Designing a minibinder for the phosphocarrier protein HPr

The target is HPr, the phosphocarrier protein of the phosphotransferase system.

Target sequence: MTEKVIVVKNRAGIHARPAAMIVQTAGRYDSRIFFKKDHEEINAKSIMGVITLGAAYNTEITISADGEDEEDAVNAIARLFETRFEEE

Starting binder sequence: SNYKFKNLSKREERIARMLMDQSSERLDELVELNNDEKEFKKAADRMFEEGMDYIKVNFGSEDLMDNFRENFEELKKEKIAKFRAKIAAQ

Modelled complex:
Amino acid sequence: MTEKVIVVKNRAGIHARPAAMIVQTAGRYDSRIFFKKDHEEINAKSIMGVITLGAAYNTEITISADGEDEEDAVNAIARLFETRFEEE
Amino acid sequence: SNYKFKNLSKREERIARMLMDQSSERLDELVELNNDEKEFKKAADRMFEEGMDYIKVNFGSEDLMDNFRENFEELKKEKIAKFRAKIAAQ
């Protein structure tokens, strides 16, 4: 299992477009992928889970992945956050 | 589950089914996370609005939006009943 803490730095937060990018990227990997916020864990491959996590600007999220490609999965999703979903 | 879809292509029907299945799973989680019915209903309503926005932004399909709206209303009633049953059992 691989984990990484990231922070939402796009000002609009995780709305429909960033959520679609996350789910599309997560779907490329065989690993189970989760976001953890507070005491809640959601499936990063679920669009309804991701868009309802309540991840606004400056929210801290832990990405976790478990599987053969777990490191690649975490890195790919973290990069979306690092590039602020190509927003702002 | 027993969703009723109308006027959707085969691809759109797969998308609608995925959205409804994921909504059901997430609503089950929200039932467990909330102890107040008003807060649960607000969370469900926010989920509906965000799901509609996702469909509009990513597909622009009025038929998908209509189908999601109609089926989500029934799902919400089911999950409110589930929430109330949980509270009554405490």

Every structure and binding outcome here is computed rather than measured.

1. Is the Leu19 to Pro mutant predicted to retain less affinity for the target than the starting design? Yes, far less. In the binder's first helix, Leu19 rests against the target's Met48, and with proline there the binder has no reliable placement. Proline lacks both leucine's reach and the backbone NH that a helix needs, so it probably sacrifices a nonpolar contact and distorts the helix too. The start remains the running best.

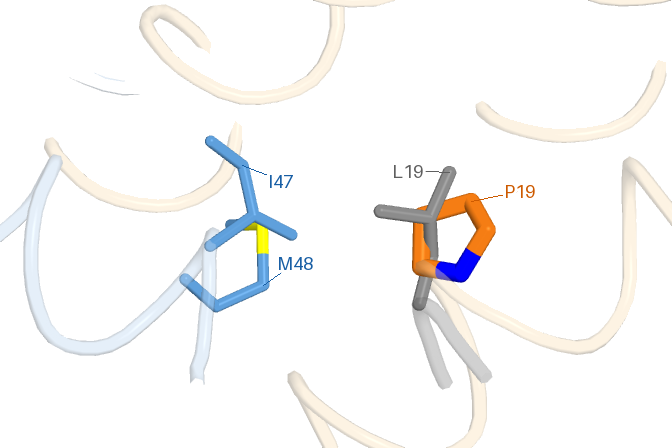
Binder Leu19 to Pro beside target Ile47 and Met48, with the old side chain gray, the new one orange and the target's residues blue. The close-ups each come from a single predicted structure, whose polar contacts are dashed; a bond that most other predictions lack is treated as absent in the text.

2. How does the mutant with Leu33 to Asn and Tyr54 to Met compare with the running best in predicted affinity? It falls far short. Leu33, in the binder's first helix, lies against target Glu40, while Tyr54, in its second, meets target Ile47. With a small polar group at one site and no ring at the other, no convincing complex emerges. Either loss could be responsible.

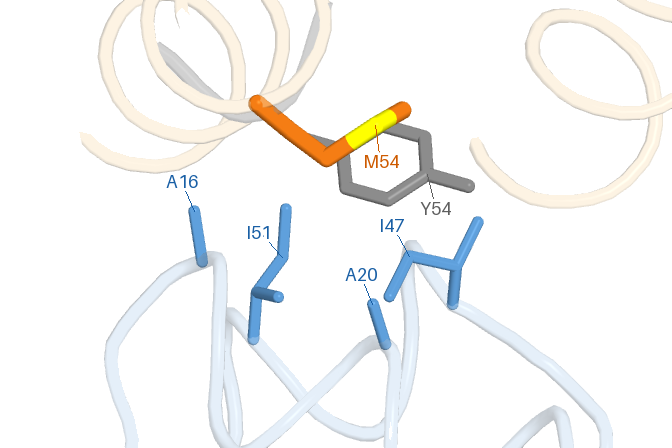
Binder Tyr54 to Met, overlaid on the earlier pose, with target Ala16, Ala20, Ile47 and Ile51.

3. Is the Gln22 to Tyr mutant expected to bind less or more avidly than the running best? Less avidly. From the binder's first helix, Gln22 nestles against target Ser46 and Met48 and hydrogen bonds to the backbone of Ile47 and Met48. The mutant's position on the target is uncertain. A slim amide can both donate and accept hydrogen bonds, and a bulky phenol probably cannot reproduce their geometry.

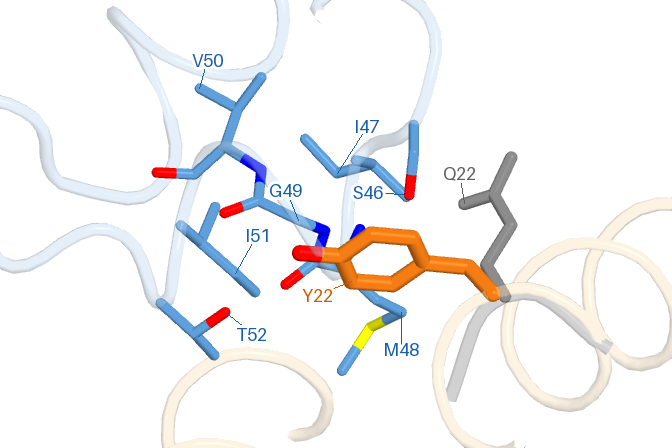
Binder Gln22 to Tyr, overlaid on the earlier pose, with target Ser46 through Thr52.

4. Where does the Leu19 to Phe mutant land relative to the running best? Below it in predicted affinity. The binder's leucine sits against target Met48, whereas the phenylalanine version finds no dependable fit. Both side chains are hydrophobic, which suggests that size and shape also matter here.

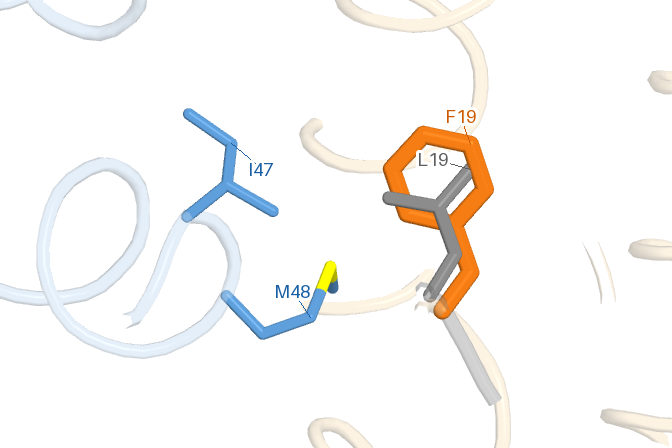
Binder Leu19 to Phe beside target Ile47 and Met48.

5. Can Asn58 to Met be regarded as beneficial for engaging the target? Yes, the predicted gain is large. Asn58, in the binder's second helix, only grazes target Ala16 and Ala20, but methionine settles against Ala20. Alanine's methyl group offers an amide no hydrogen bond, so a longer, nonpolar side chain plausibly suits this patch better. This mutant becomes the running best.

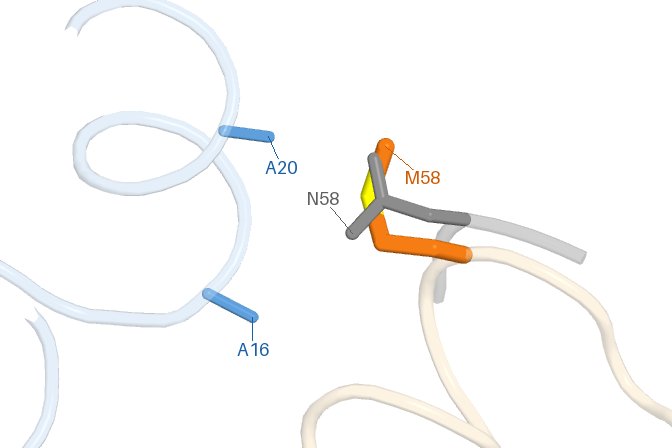
Binder Asn58 to Met beside target Ala16 and Ala20.

6. Should we expect the Met47 to Phe mutant to bind worse than the running best? Yes, far worse in the prediction. The binder's Met47, in the second helix, fits against target Met48 and Thr52, and the mutant cannot be placed with confidence. Flexible methionine may follow the contours of this spot in a way that a rigid ring cannot.

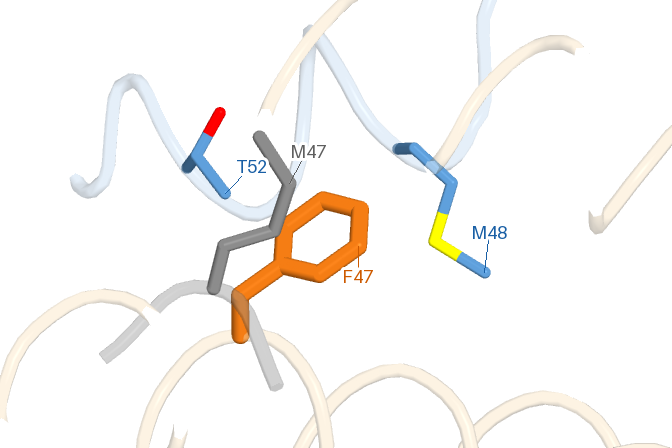
Binder Met47 to Phe beside target Met48 and Thr52.

7. Does the mutant with Ser23 to Ala and Tyr54 to Glu retain less predicted affinity than the running best? Yes, much less. Ser23, in the binder's first helix, just brushes target Met48, while the binder's Tyr54 covers target Ala16 and Ile47. The mutant has no clear binding mode. Putting a charge against that nonpolar patch is a likely cost, though the two mutations cannot be judged separately.

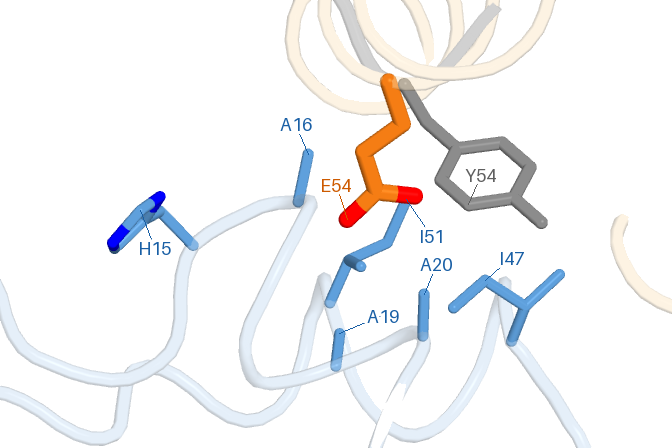
Binder Tyr54 to Glu, overlaid on the earlier pose, with target residues including Ala16, Ile47 and Ile51.

8. How does the Ser23 to Glu mutant compare with the running best in modelled affinity? It is far weaker. The binder's serine makes only glancing contact with target Met48, yet glutamate leaves the whole complex in doubt. A position can contribute little and still be restrictive: there may be no room for a long, charged side chain so close to that methionine.

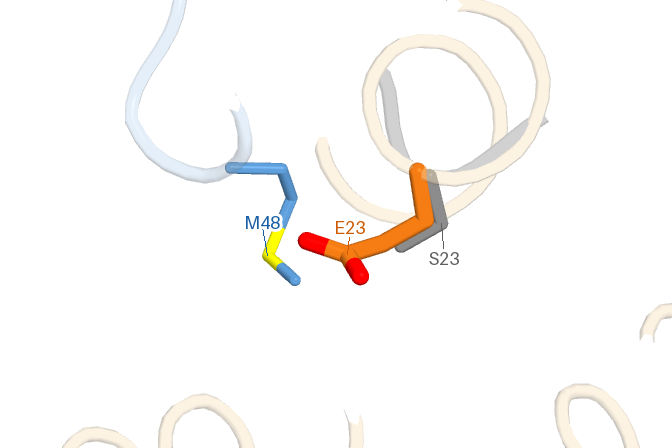
Binder Ser23 to Glu, overlaid on the earlier pose, with target Met48.

9. Is the mutant with Leu30 to Tyr and Phe59 to Tyr predicted to bind less or more avidly than the running best? More avidly. Position 30, in the binder's first helix, trades a faint contact with target Glu40 for a faint one with Thr52. Position 59, in the second helix, makes no lasting target contact before or after. These contacts do not explain the gain, and neither mutation can take sole credit. Both are carried forward.

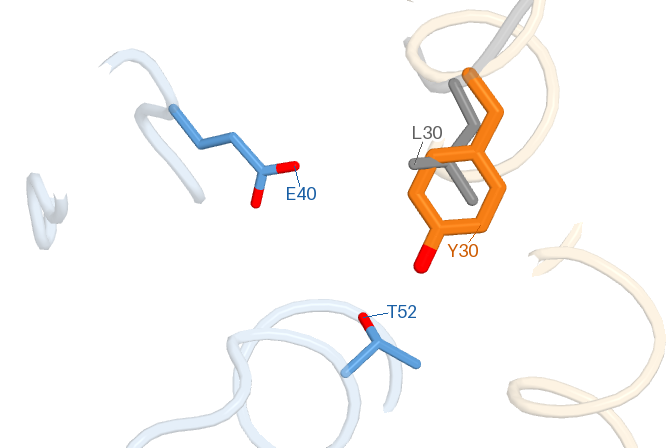
Binder Leu30 to Tyr beside target Glu40 and Thr52.

10. Where does the Gln22 to Val mutant land relative to the running best? Far below it in computed affinity. Valine's side chain cannot replace the hydrogen bonds from the binder's glutamine to the backbone of target Ile47 and Met48, and no trustworthy arrangement is found. Its short, branched shape is also less suited to a helix, which may add to the cost.

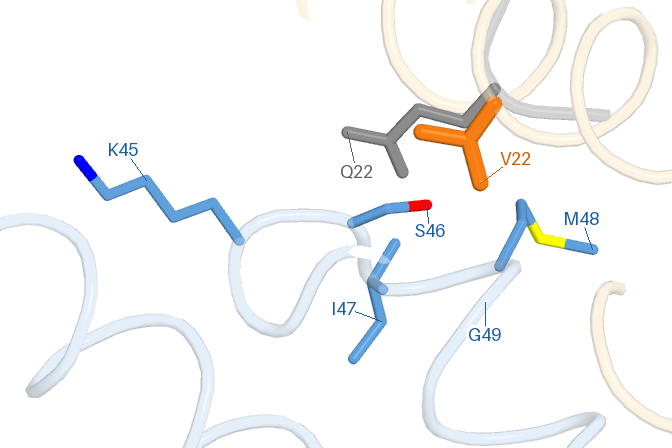
Binder Gln22 to Val, overlaid on the earlier pose, with target Lys45 through Gly49.

11. Can Phe68 to Val be regarded as beneficial for engaging the target? No, it is predicted to be detrimental. Phe68, in the binder's third helix, only skims target Met48, and valine keeps no consistent contact. So small a loss may not be the whole explanation; the large ring might also support the binder's own fold.

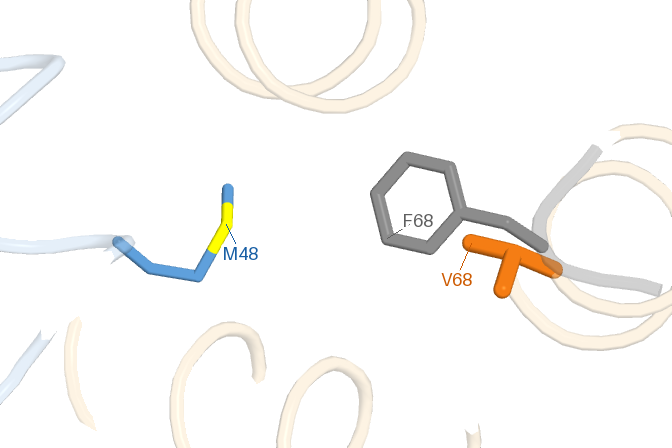
Binder Phe68 to Val beside target Met48.

12. Should we expect the mutant with Glu29 to Asp and Met47 to Ala to bind worse than the running best? Yes, it is modelled as much worse. Glu29, in the binder's first helix, hardly reaches target Glu41 and Ile42, whereas the binder's Met47 presses on target Met48 and Thr52. Shortening both leaves no credible placement. A gap where methionine sat is a plausible cause, but this pairing does not isolate it.

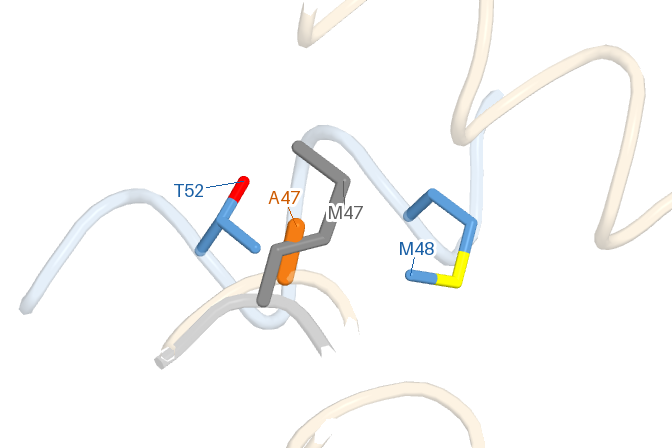
Binder Met47 to Ala, overlaid on the earlier pose, with target Met48 and Thr52.

13. Does the Glu50 to Leu mutant retain less predicted affinity than the running best? No, it holds more. Glu50, in the binder's second helix, leans on target Ile51. Leucine keeps that contact and adds Thr52. It probably helps by covering more nonpolar surface without drawing a charge out of water. The mutation joins the running best.

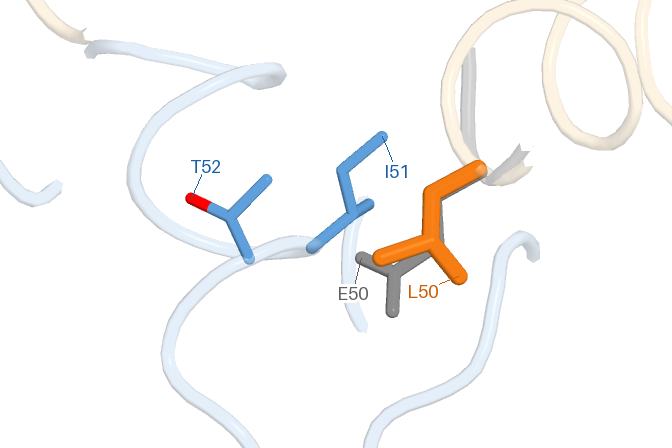
Binder Glu50 to Leu beside target Ile51 and Thr52.

14. How does the Arg26 to Pro mutant compare with the running best in predicted affinity? It falls far short. Arg26, in the binder's first helix, forms a salt bridge with target Glu40 and a hydrogen bond with Thr52. Proline holds no stable target contact, and the binder's Leu33 also loses touch with Glu40. The missing polar bonds and a disturbed helix could both contribute.

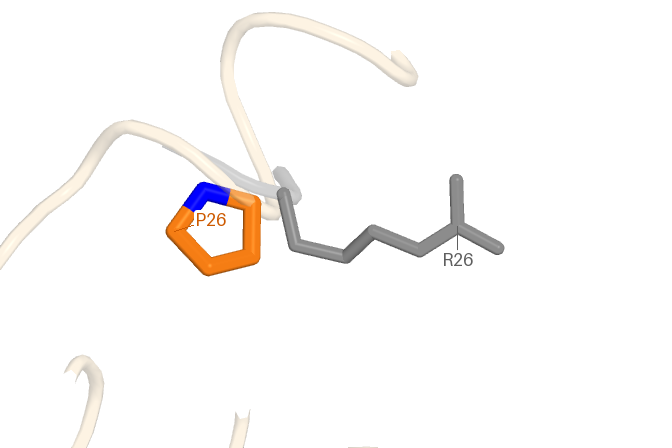
Binder Arg26 to Pro, with the old binder overlaid on the new pose.

15. Is the mutant with Gln22 to Phe and Met58 to Leu expected to bind less or more avidly than the running best? Far less avidly. The binder's Gln22 bonds to the target backbone at Ile47 and Met48, and its Met58 now lies across target Ala16 and Ala20. The mutant has no well-defined position. Losing the amide would fit the other results at position 22, although the shorter leucine may share the blame.

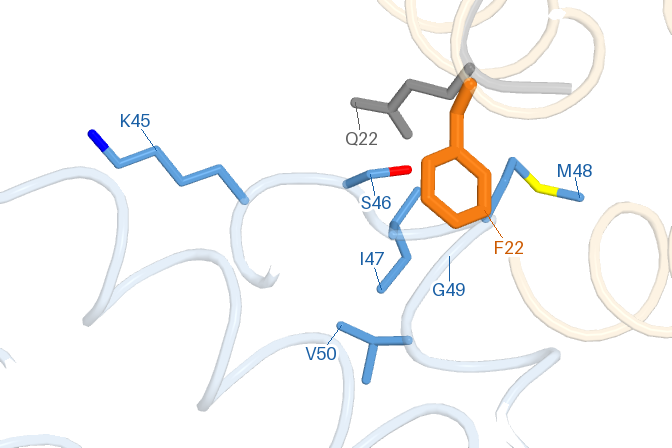
Binder Gln22 to Phe, overlaid on the earlier pose, with target Lys45 through Val50.

16. Where does the mutant with Leu19 to Ile and Phe68 to Lys land relative to the running best? Below it in modelled affinity. Both binder positions loosen their contact with target Met48: isoleucine only brushes it where leucine sat snugly, and lysine loses phenylalanine's light touch. Poorer enclosure of that methionine is a reasonable reading, with each mutation's share unknown.

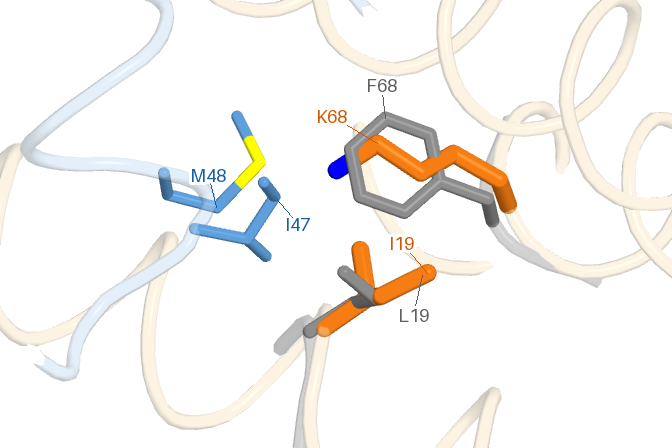
Binder Leu19 to Ile and Phe68 to Lys beside target Ile47 and Met48.

17. Can Glu29 to Asn together with Met47 to Trp be regarded as beneficial for engaging the target? No, the pair is predicted to be highly detrimental. Asparagine loses the faint contacts with target Glu41 and Ile42, and tryptophan only grazes target Met48 and Thr52, where methionine fitted closely. The binder shifts, bringing its Tyr54 onto target Ile51 and taking its Leu33 off target Glu40. The large ring may force this movement, though it is not tested alone.

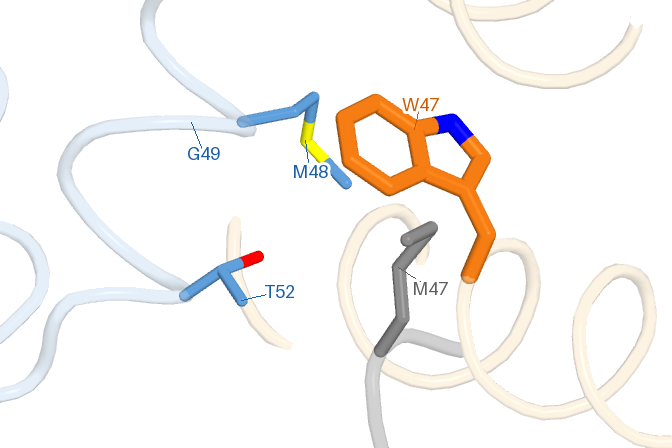
Binder Met47 to Trp beside target Met48, Gly49 and Thr52.

The best design overall is the mutant from trial 13, carrying Leu30 to Tyr, Glu50 to Leu, Asn58 to Met and Phe59 to Tyr. It is predicted to bind far better than the start, and its interface is modelled with confidence.

Final binder sequence: SNYKFKNLSKREERIARMLMDQSSERLDEYVELNNDEKEFKKAADRMFELGMDYIKVMYGSEDLMDNFRENFEELKKEKIAKFRAKIAAQ

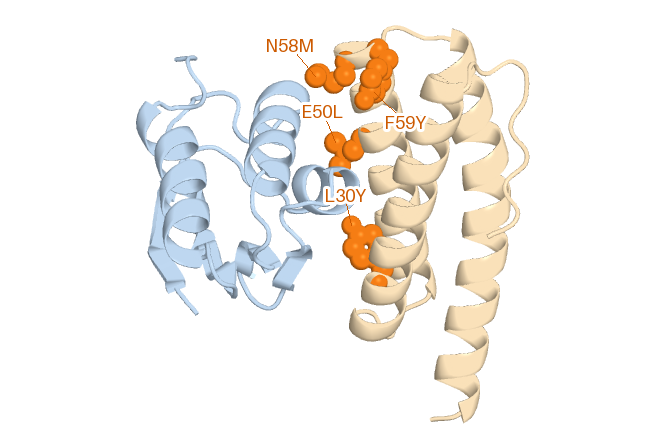
The whole final complex, with the target pale blue, the binder pale orange and the side chains that differ from the start as orange spheres.

Against HPr, the predictions favor a few polar anchors beside closely fitted nonpolar side chains. The anchors come from the binder's first helix: Gln22 offers an amide to the target backbone at Ile47 and Met48, and Arg26 offers a long, positive side chain to target Glu40 and Thr52. The binder's Leu33 also rests on Glu40. Around target Met48, the binder does best with leucine at 19, flexible methionine at 47, small serine at 23 and phenylalanine at 68.

Along the binder's second helix, the predictions favor hydrophobic coverage: Leu50 on target Ile51 and Thr52, the Tyr54 ring on target Ala16 and Ile47, Val57 on target Ala16, and Met58 on target Ala16 and Ala20. Tyrosines at binder positions 30 and 59 are favored as a pair, for reasons the contacts leave open. The predictions argue against proline at binder positions 19 and 26, aromatic rings at 19 and 47, glutamate at 23, a smaller side chain at 68, and trading Gln22 for a nonpolar or aromatic residue.